# Design review: a nanobody against an HxlR-type protein

The target was an HTH hxlR-type (helix-turn-helix) domain-containing protein from Bacteroidota. The site was a mostly helical surface with an adjoining loop.

Target sequence: MAKDFSKKKLCTDRCPLRIVMDRFGDKWSILIIMALSENGIMRFNELSTCIDGISLKVLSSTLRALEEDGFITRTVYPEVPPRVEYELSSIGHEMVPYIKEISEWAIRNFRTKLL

Starting nanobody: EVQLVESGGGLVQPGGSLRLSCAASGRTSGINSMAWYRQAPGKGRELVAGITRNGRTNYADSVKGRFTISRDNAKNTLYLQMNSLRPEDTAVYYCAALRNPVLFSHLKYDSIFDYWGQGTLVTVSS

Backbone model:
Amino acid sequence: MAKDFSKKKLCTDRCPLRIVMDRFGDKWSILIIMALSENGIMRFNELSTCIDGISLKVLSSTLRALEEDGFITRTVYPEVPPRVEYELSSIGHEMVPYIKEISEWAIRNFRTKLL
Amino acid sequence: EVQLVESGGGLVQPGGSLRLSCAASGRTSGINSMAWYRQAPGKGRELVAGITRNGRTNYADSVKGRFTISRDNAKNTLYLQMNSLRPEDTAVYYCAALRNPVLFSHLKYDSIFDYWGQGTLVTVSS
């Protein structure tokens, strides 16, 4: 093998640990995942209304990142105008229990400071 | 900023009914989940019923079958229909609202709610 990856290098582009850290470390990603988990299939404007304080640019870029990482599915229906819908993928659904566990741990330990 | 105002409390005999209302005003477009809590004298505040934006409901065991939570998203108003009232239902009832989405299981924790009303007193006495 002419070249391999350094054993000390934990993450590169597309590393599973990096993908997980990027999503758990991103407030907007977590809020989008929770919204889709509780409401099912949603359109862009529904997500914009559901998540307080998110800009349209941040919502668009966050949805793109979630799709690229495989947590959501974007479906375009051939209507006039086209209808675009978002929903959790199977991997996105599998992430929800971990969000629940971390959230409940935080609530139990920081109840008076949760905001 | 969101303000919550409860109404509909009062004195009622055991077995009677009351309907509580909670009007939300201000920046209401981002309200997701709402709930009714109550606090009896000398006791902690407890969840009575919660409701998500899409209408999924949760009830305390002590009120199941007697109370019904509902909401009118167009009017930004939360309701609690209380039937077959008992003396132990005597409490100050509070409306609470949460901005941003959360998981349904989170609604049992009062610390997650961003906005609270001033409360409305319900007294069940003969």

On the target, L31, M34, A35, C50, I51, V96 and I99 offered nonpolar surface, alongside the charged E38, D52, K100 and E104. The nanobody engaged this site mainly through CDR3, with further contacts from CDR1 and CDR2. Residues are numbered sequentially along each chain, without an antibody numbering scheme.

Every structure and effect described here was predicted, and none was measured. Each variant was compared with the parent sequence, meaning the best design up to that point.

## Contacts with the target's D52 loop and nearby helices

The first variant combined R99H and V102K in CDR3. R99 had formed a salt bridge with target D52, while V102 only grazed target M34 and E38. Predicted affinity was far lower, and the complex could not be modelled reliably. Losing the positive charge near D52 may have hurt, as may putting lysine beside the nonpolar M34.

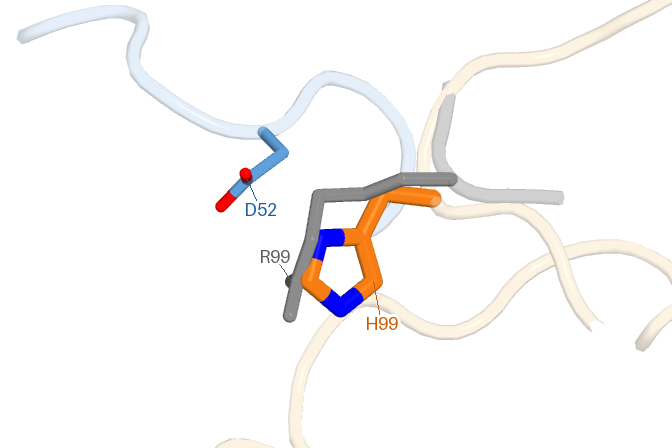
R99H beside target D52, with the old side chain gray, the new one orange and the target blue. In every panel, a dashed line is a polar contact in that particular model; the text counts only contacts that most of the models share.

N100L, L103F and Y109F came next. N100 had touched target L31 and hydrogen-bonded to the D52 backbone, L103 lay against target M34, V96, I99 and K100, and Y109 rested on target E104 and I107. This variant had lower predicted affinity. With its placement uncertain, no contact could explain the loss.

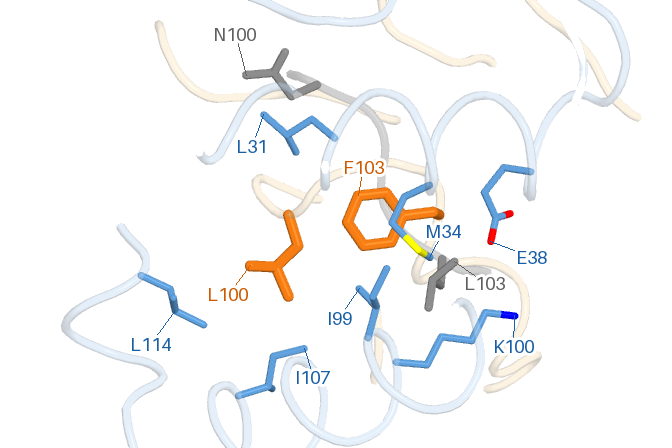
L103F and N100L among target residues including L31, M34, I99 and K100.

## CDR2 and the target's E38

In CDR2, N54Y replaced a residue that brushed target E38 and N39, and R56T replaced one that formed a salt bridge with E38. The pair left predicted affinity far lower. No dependable structure emerged, though removing the partner of an acidic residue was a plausible cost.

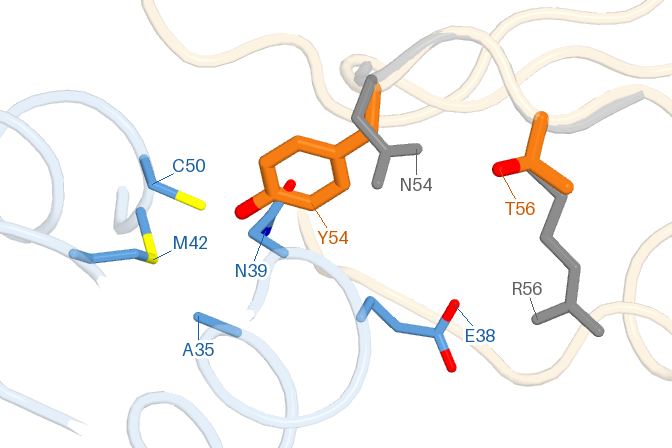
N54Y and R56T overlaid on the parent's pose, near target E38, N39 and M42.

N54H alone altered the same light contact with target E38 and N39. Predicted affinity was lower, and the binding geometry was unresolved. The position therefore mattered despite its sparse contacts, perhaps because a ring fitted less well than a small amide.

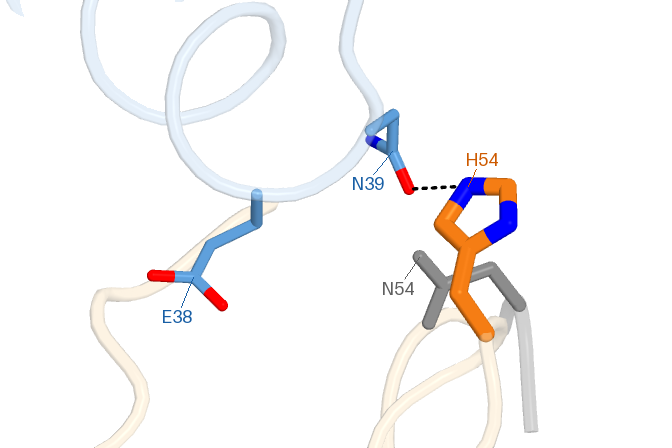
N54H beside target E38 and N39.

## Polar contacts across the three CDRs

Another variant carried N32L, R56E and S105D. N32 had hydrogen-bonded to the backbone of target C50, R56 paired with target E38, and S105 hydrogen-bonded to target E104. Far lower predicted affinity followed, with no trustworthy pose. Reversing the charge opposite E38 probably caused repulsion, and leucine has no side-chain group for hydrogen bonding, but these effects were not separated.

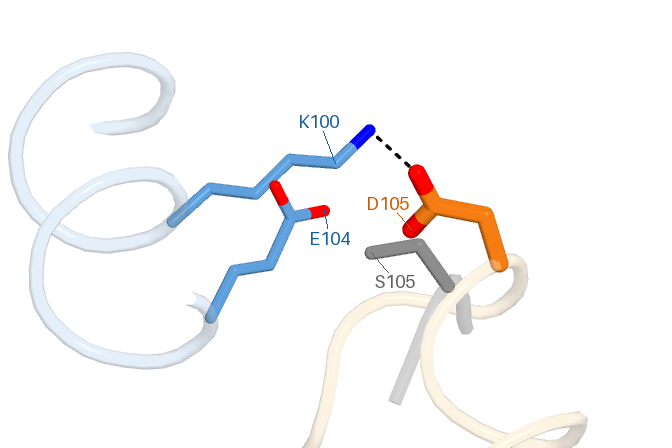
S105D with target K100 and E104.

R27N and R99I changed both arginines that formed salt bridges with target D52. Predicted affinity fell steeply. Although the model settled on no clear arrangement, the result suggested that D52 favored a positive charge nearby.

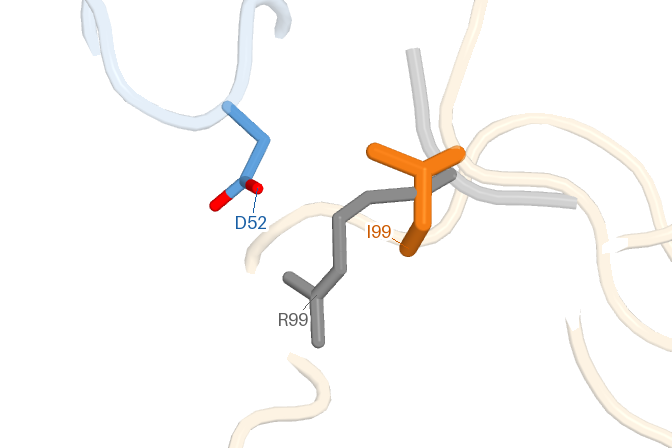
R99I overlaid on the parent's pose, next to target D52.

N54K was paired with N100M, changing the asparagine near target E38 and N39 and the one bonded to the target's D52 backbone. Here too predicted affinity was far lower and the pose uncertain. The loss was consistent with binder position 54 disfavoring larger side chains, though methionine may have contributed.

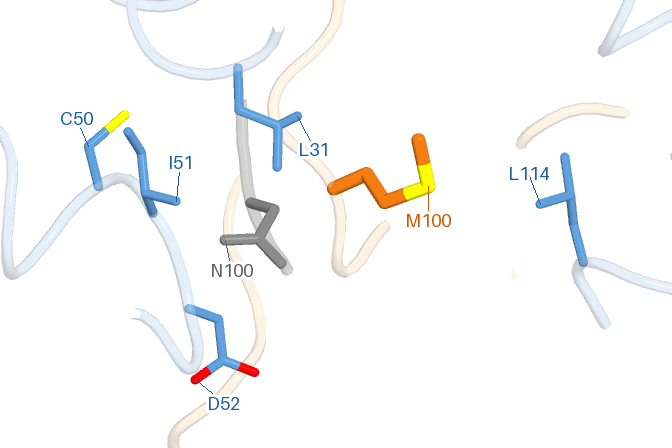
N100M near target L31, C50, I51 and D52.

## CDR3 along the target's helices

P101F and L103F put aromatic rings in the middle of CDR3. P101 had sat against target L31, A35, C50 and I51, and L103 against target M34, V96, I99 and K100. Predicted affinity was about the same, so the parent sequence was retained. Both rings reached target M34 and E38, and binder Y109 gained a hydrogen bond to target E104, but binder N100 lost its hold on target L31 and D52. Gains and losses may have cancelled.

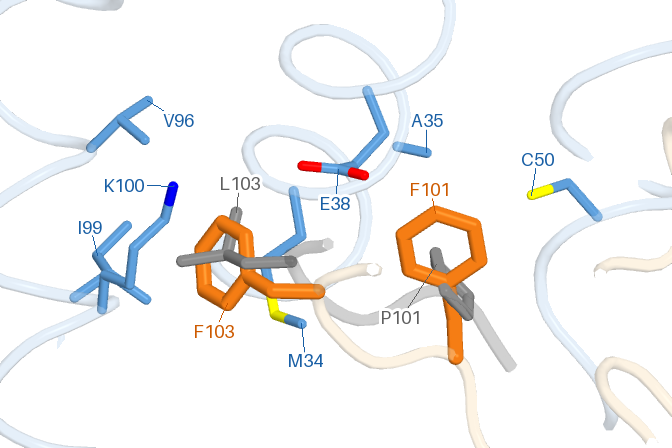
P101F and L103F among target residues including M34, A35, E38, C50 and V96.

Further along CDR3, S111E and I112L replaced residues resting on target R111 and I107, respectively. The result was much lower predicted affinity, without a reliable complex. Glutamate near arginine and a swap between leucine isomers both looked chemically reasonable, and the contacts did not explain the drop.

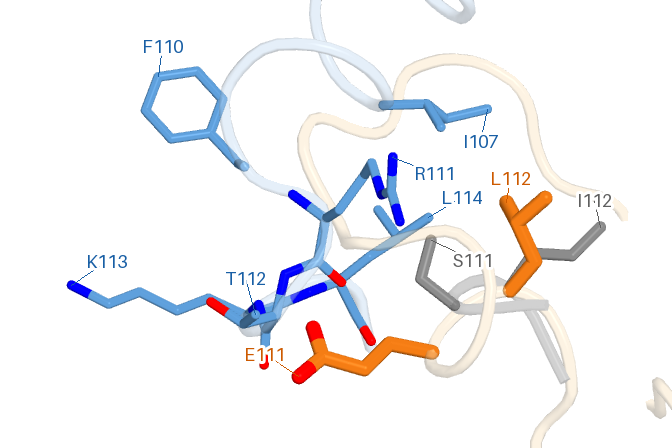
S111E and I112L overlaid on the parent's pose, near target I107, F110 and R111.

N100L was then tested alone, replacing the asparagine that touched target L31 and bonded to the D52 backbone. Predicted affinity was essentially unchanged, and the mutation was not kept. Leucine made only glancing contact with D52, so the hydrogen bond appeared dispensable. The earlier loss involving N100L thus probably arose from L103F, Y109F or the combination.

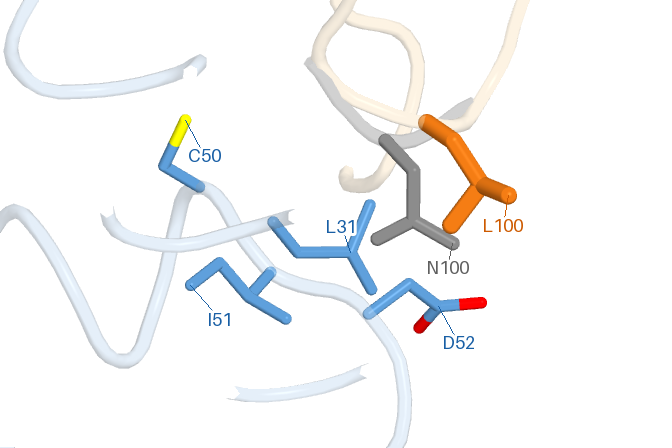
N100L with target L31, C50, I51 and D52.

R99K, F104H and S105D were introduced together. R99 had paired with target D52, F104 bonded through its backbone to target E38, and S105 bonded to target E104. Predicted affinity was higher, and this variant became the parent sequence. H104 kept the backbone bond while adding a side-chain hydrogen bond and packing against target E38, and D105 formed a salt bridge with target K100. K99 still touched target D52, although the salt bridges from binder positions 27 and 99 were gone. The new polar pairings plausibly outweighed those losses, but no mutation could be credited alone. S105D had also appeared in a much poorer variant, which pointed to N32L or R56E as the trouble there.

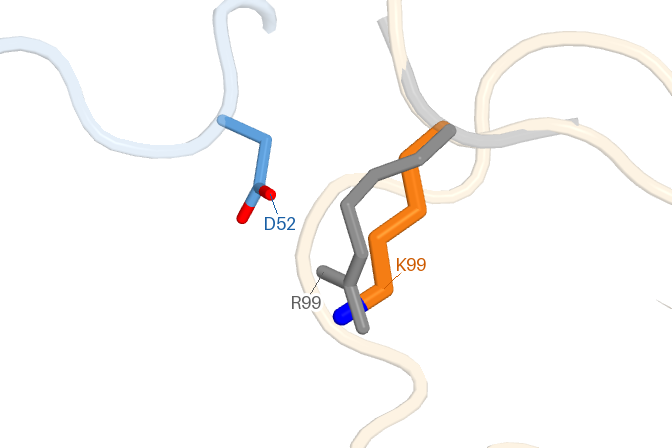
R99K beside target D52.

On the new parent sequence, H106L replaced a histidine that lay against target K100 and E104 and hydrogen-bonded to the latter. Predicted affinity rose, and the mutation was carried forward. Leucine rested on target S103 and E104, while binder Y109 now supplied a hydrogen bond to E104. A nonpolar side chain may have suited this helix surface, with tyrosine taking over the polar role.

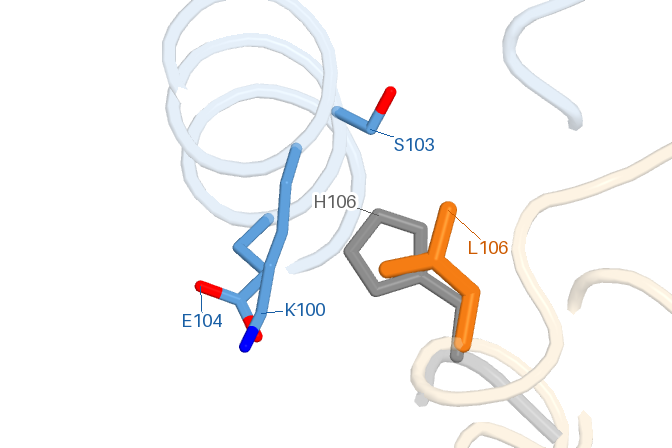
H106L with target K100, S103 and E104.

## The nonpolar patch and its polar rim

P101I and L103H changed the proline on target L31, A35, C50 and I51 and the leucine on target M34, E38, V96 and K100. Predicted affinity came out lower, and the parent sequence stood. I101 traded target L31 for M34, and H103 touched only target K100. Binder N54 shifted its hydrogen bonding to target N39, and binder R56 lost its salt bridge with target E38. Poorer coverage of the nonpolar patch by histidine was a likely contributor.

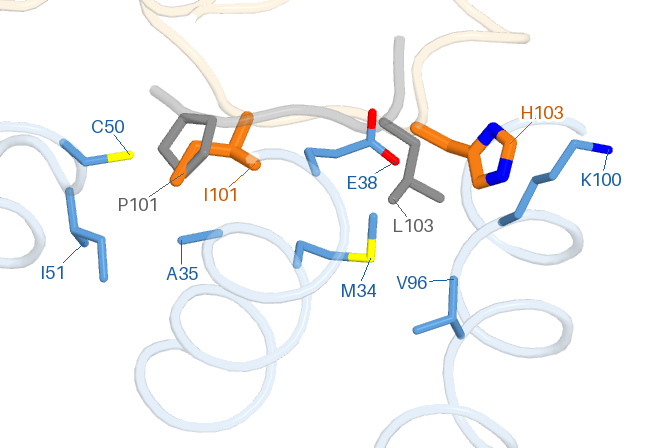
P101I and L103H among target residues including M34, A35, C50, V96 and K100.

The next variant combined G30R in CDR1 with N100Q. G30 had scarcely reached target T49, while N100 touched target L31 and bonded to the D52 backbone. With higher predicted affinity, this became the parent sequence. R30 formed a salt bridge with target D52, and Q100 kept the asparagine's contacts while also packing against D52. Restoring a charge pair there may have helped, though neither mutation was tested alone.

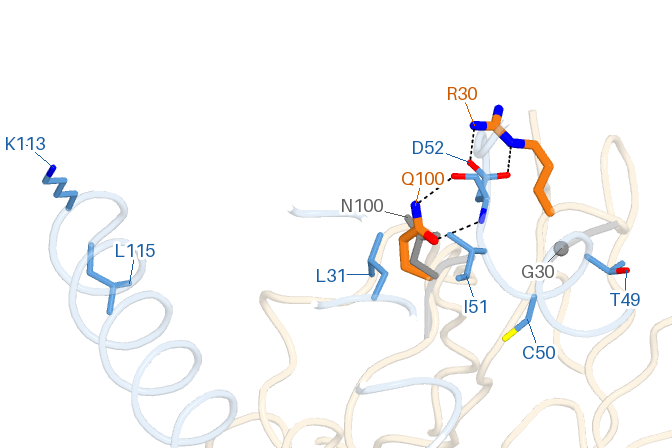
G30R and N100Q near target L31, T49, I51 and D52.

R53F, L103F and H104L altered three contacts. R53 had hydrogen-bonded to the backbone of target T49, L103 covered target M34, V96 and K100, and H104 bonded to target E38. Predicted affinity was lower, so none was kept. F103 touched more of the target, but F53 lost the bond to T49 and L104 retained only its backbone bond to E38. The extra packing apparently did not repay the lost hydrogen bonds.

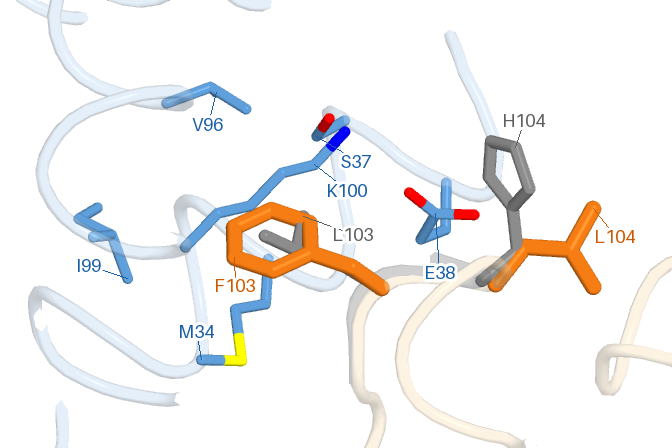
L103F and H104L among target residues including M34, S37, E38 and V96.

## The whole interface

The best design carried G30R, R99K, N100Q, F104H, S105D and H106L. Its predicted affinity was far higher than that of the starting nanobody, and its interface was modelled with moderate confidence.

Final nanobody: EVQLVESGGGLVQPGGSLRLSCAASGRTSRINSMAWYRQAPGKGRELVAGITRNGRTNYADSVKGRFTISRDNAKNTLYLQMNSLRPEDTAVYYCAALKQPVLHDLLKYDSIFDYWGQGTLVTVSS

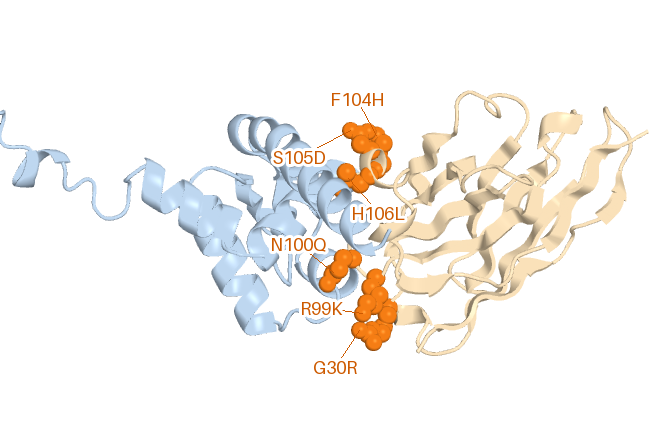
The final complex, with the target pale blue, the binder pale orange and side chains that differ from the start as orange spheres.

The predictions favored a compact nonpolar center, with binder P101 on target L31, A35, C50 and I51, and binder L103 on target M34 and V96. Binder L106, Y109 and I112 extended the packing along the helix bearing target S103, E104 and I107.

Around that center, they favored complementary polar partners. Target E38 was met by arginine at binder position 56 and histidine at 104, and target K100 by aspartate at binder position 105. Target D52 was met by positive side chains at binder positions 30 and 99, with glutamine at the more tolerant position 100 bonding to its backbone. Most of these preferences were inferred from combined mutations.

The predictions argued against enlarging binder N54, removing the positive charge at binder position 56 or 99, and combining S111E with I112L. Variants that put nonpolar residues in place of the binder's hydrogen-bonding N32, R53 or H104 also fared worse. At binder position 103, no variant with histidine or phenylalanine had higher predicted affinity than its leucine parent, even when the larger ring touched more of the target.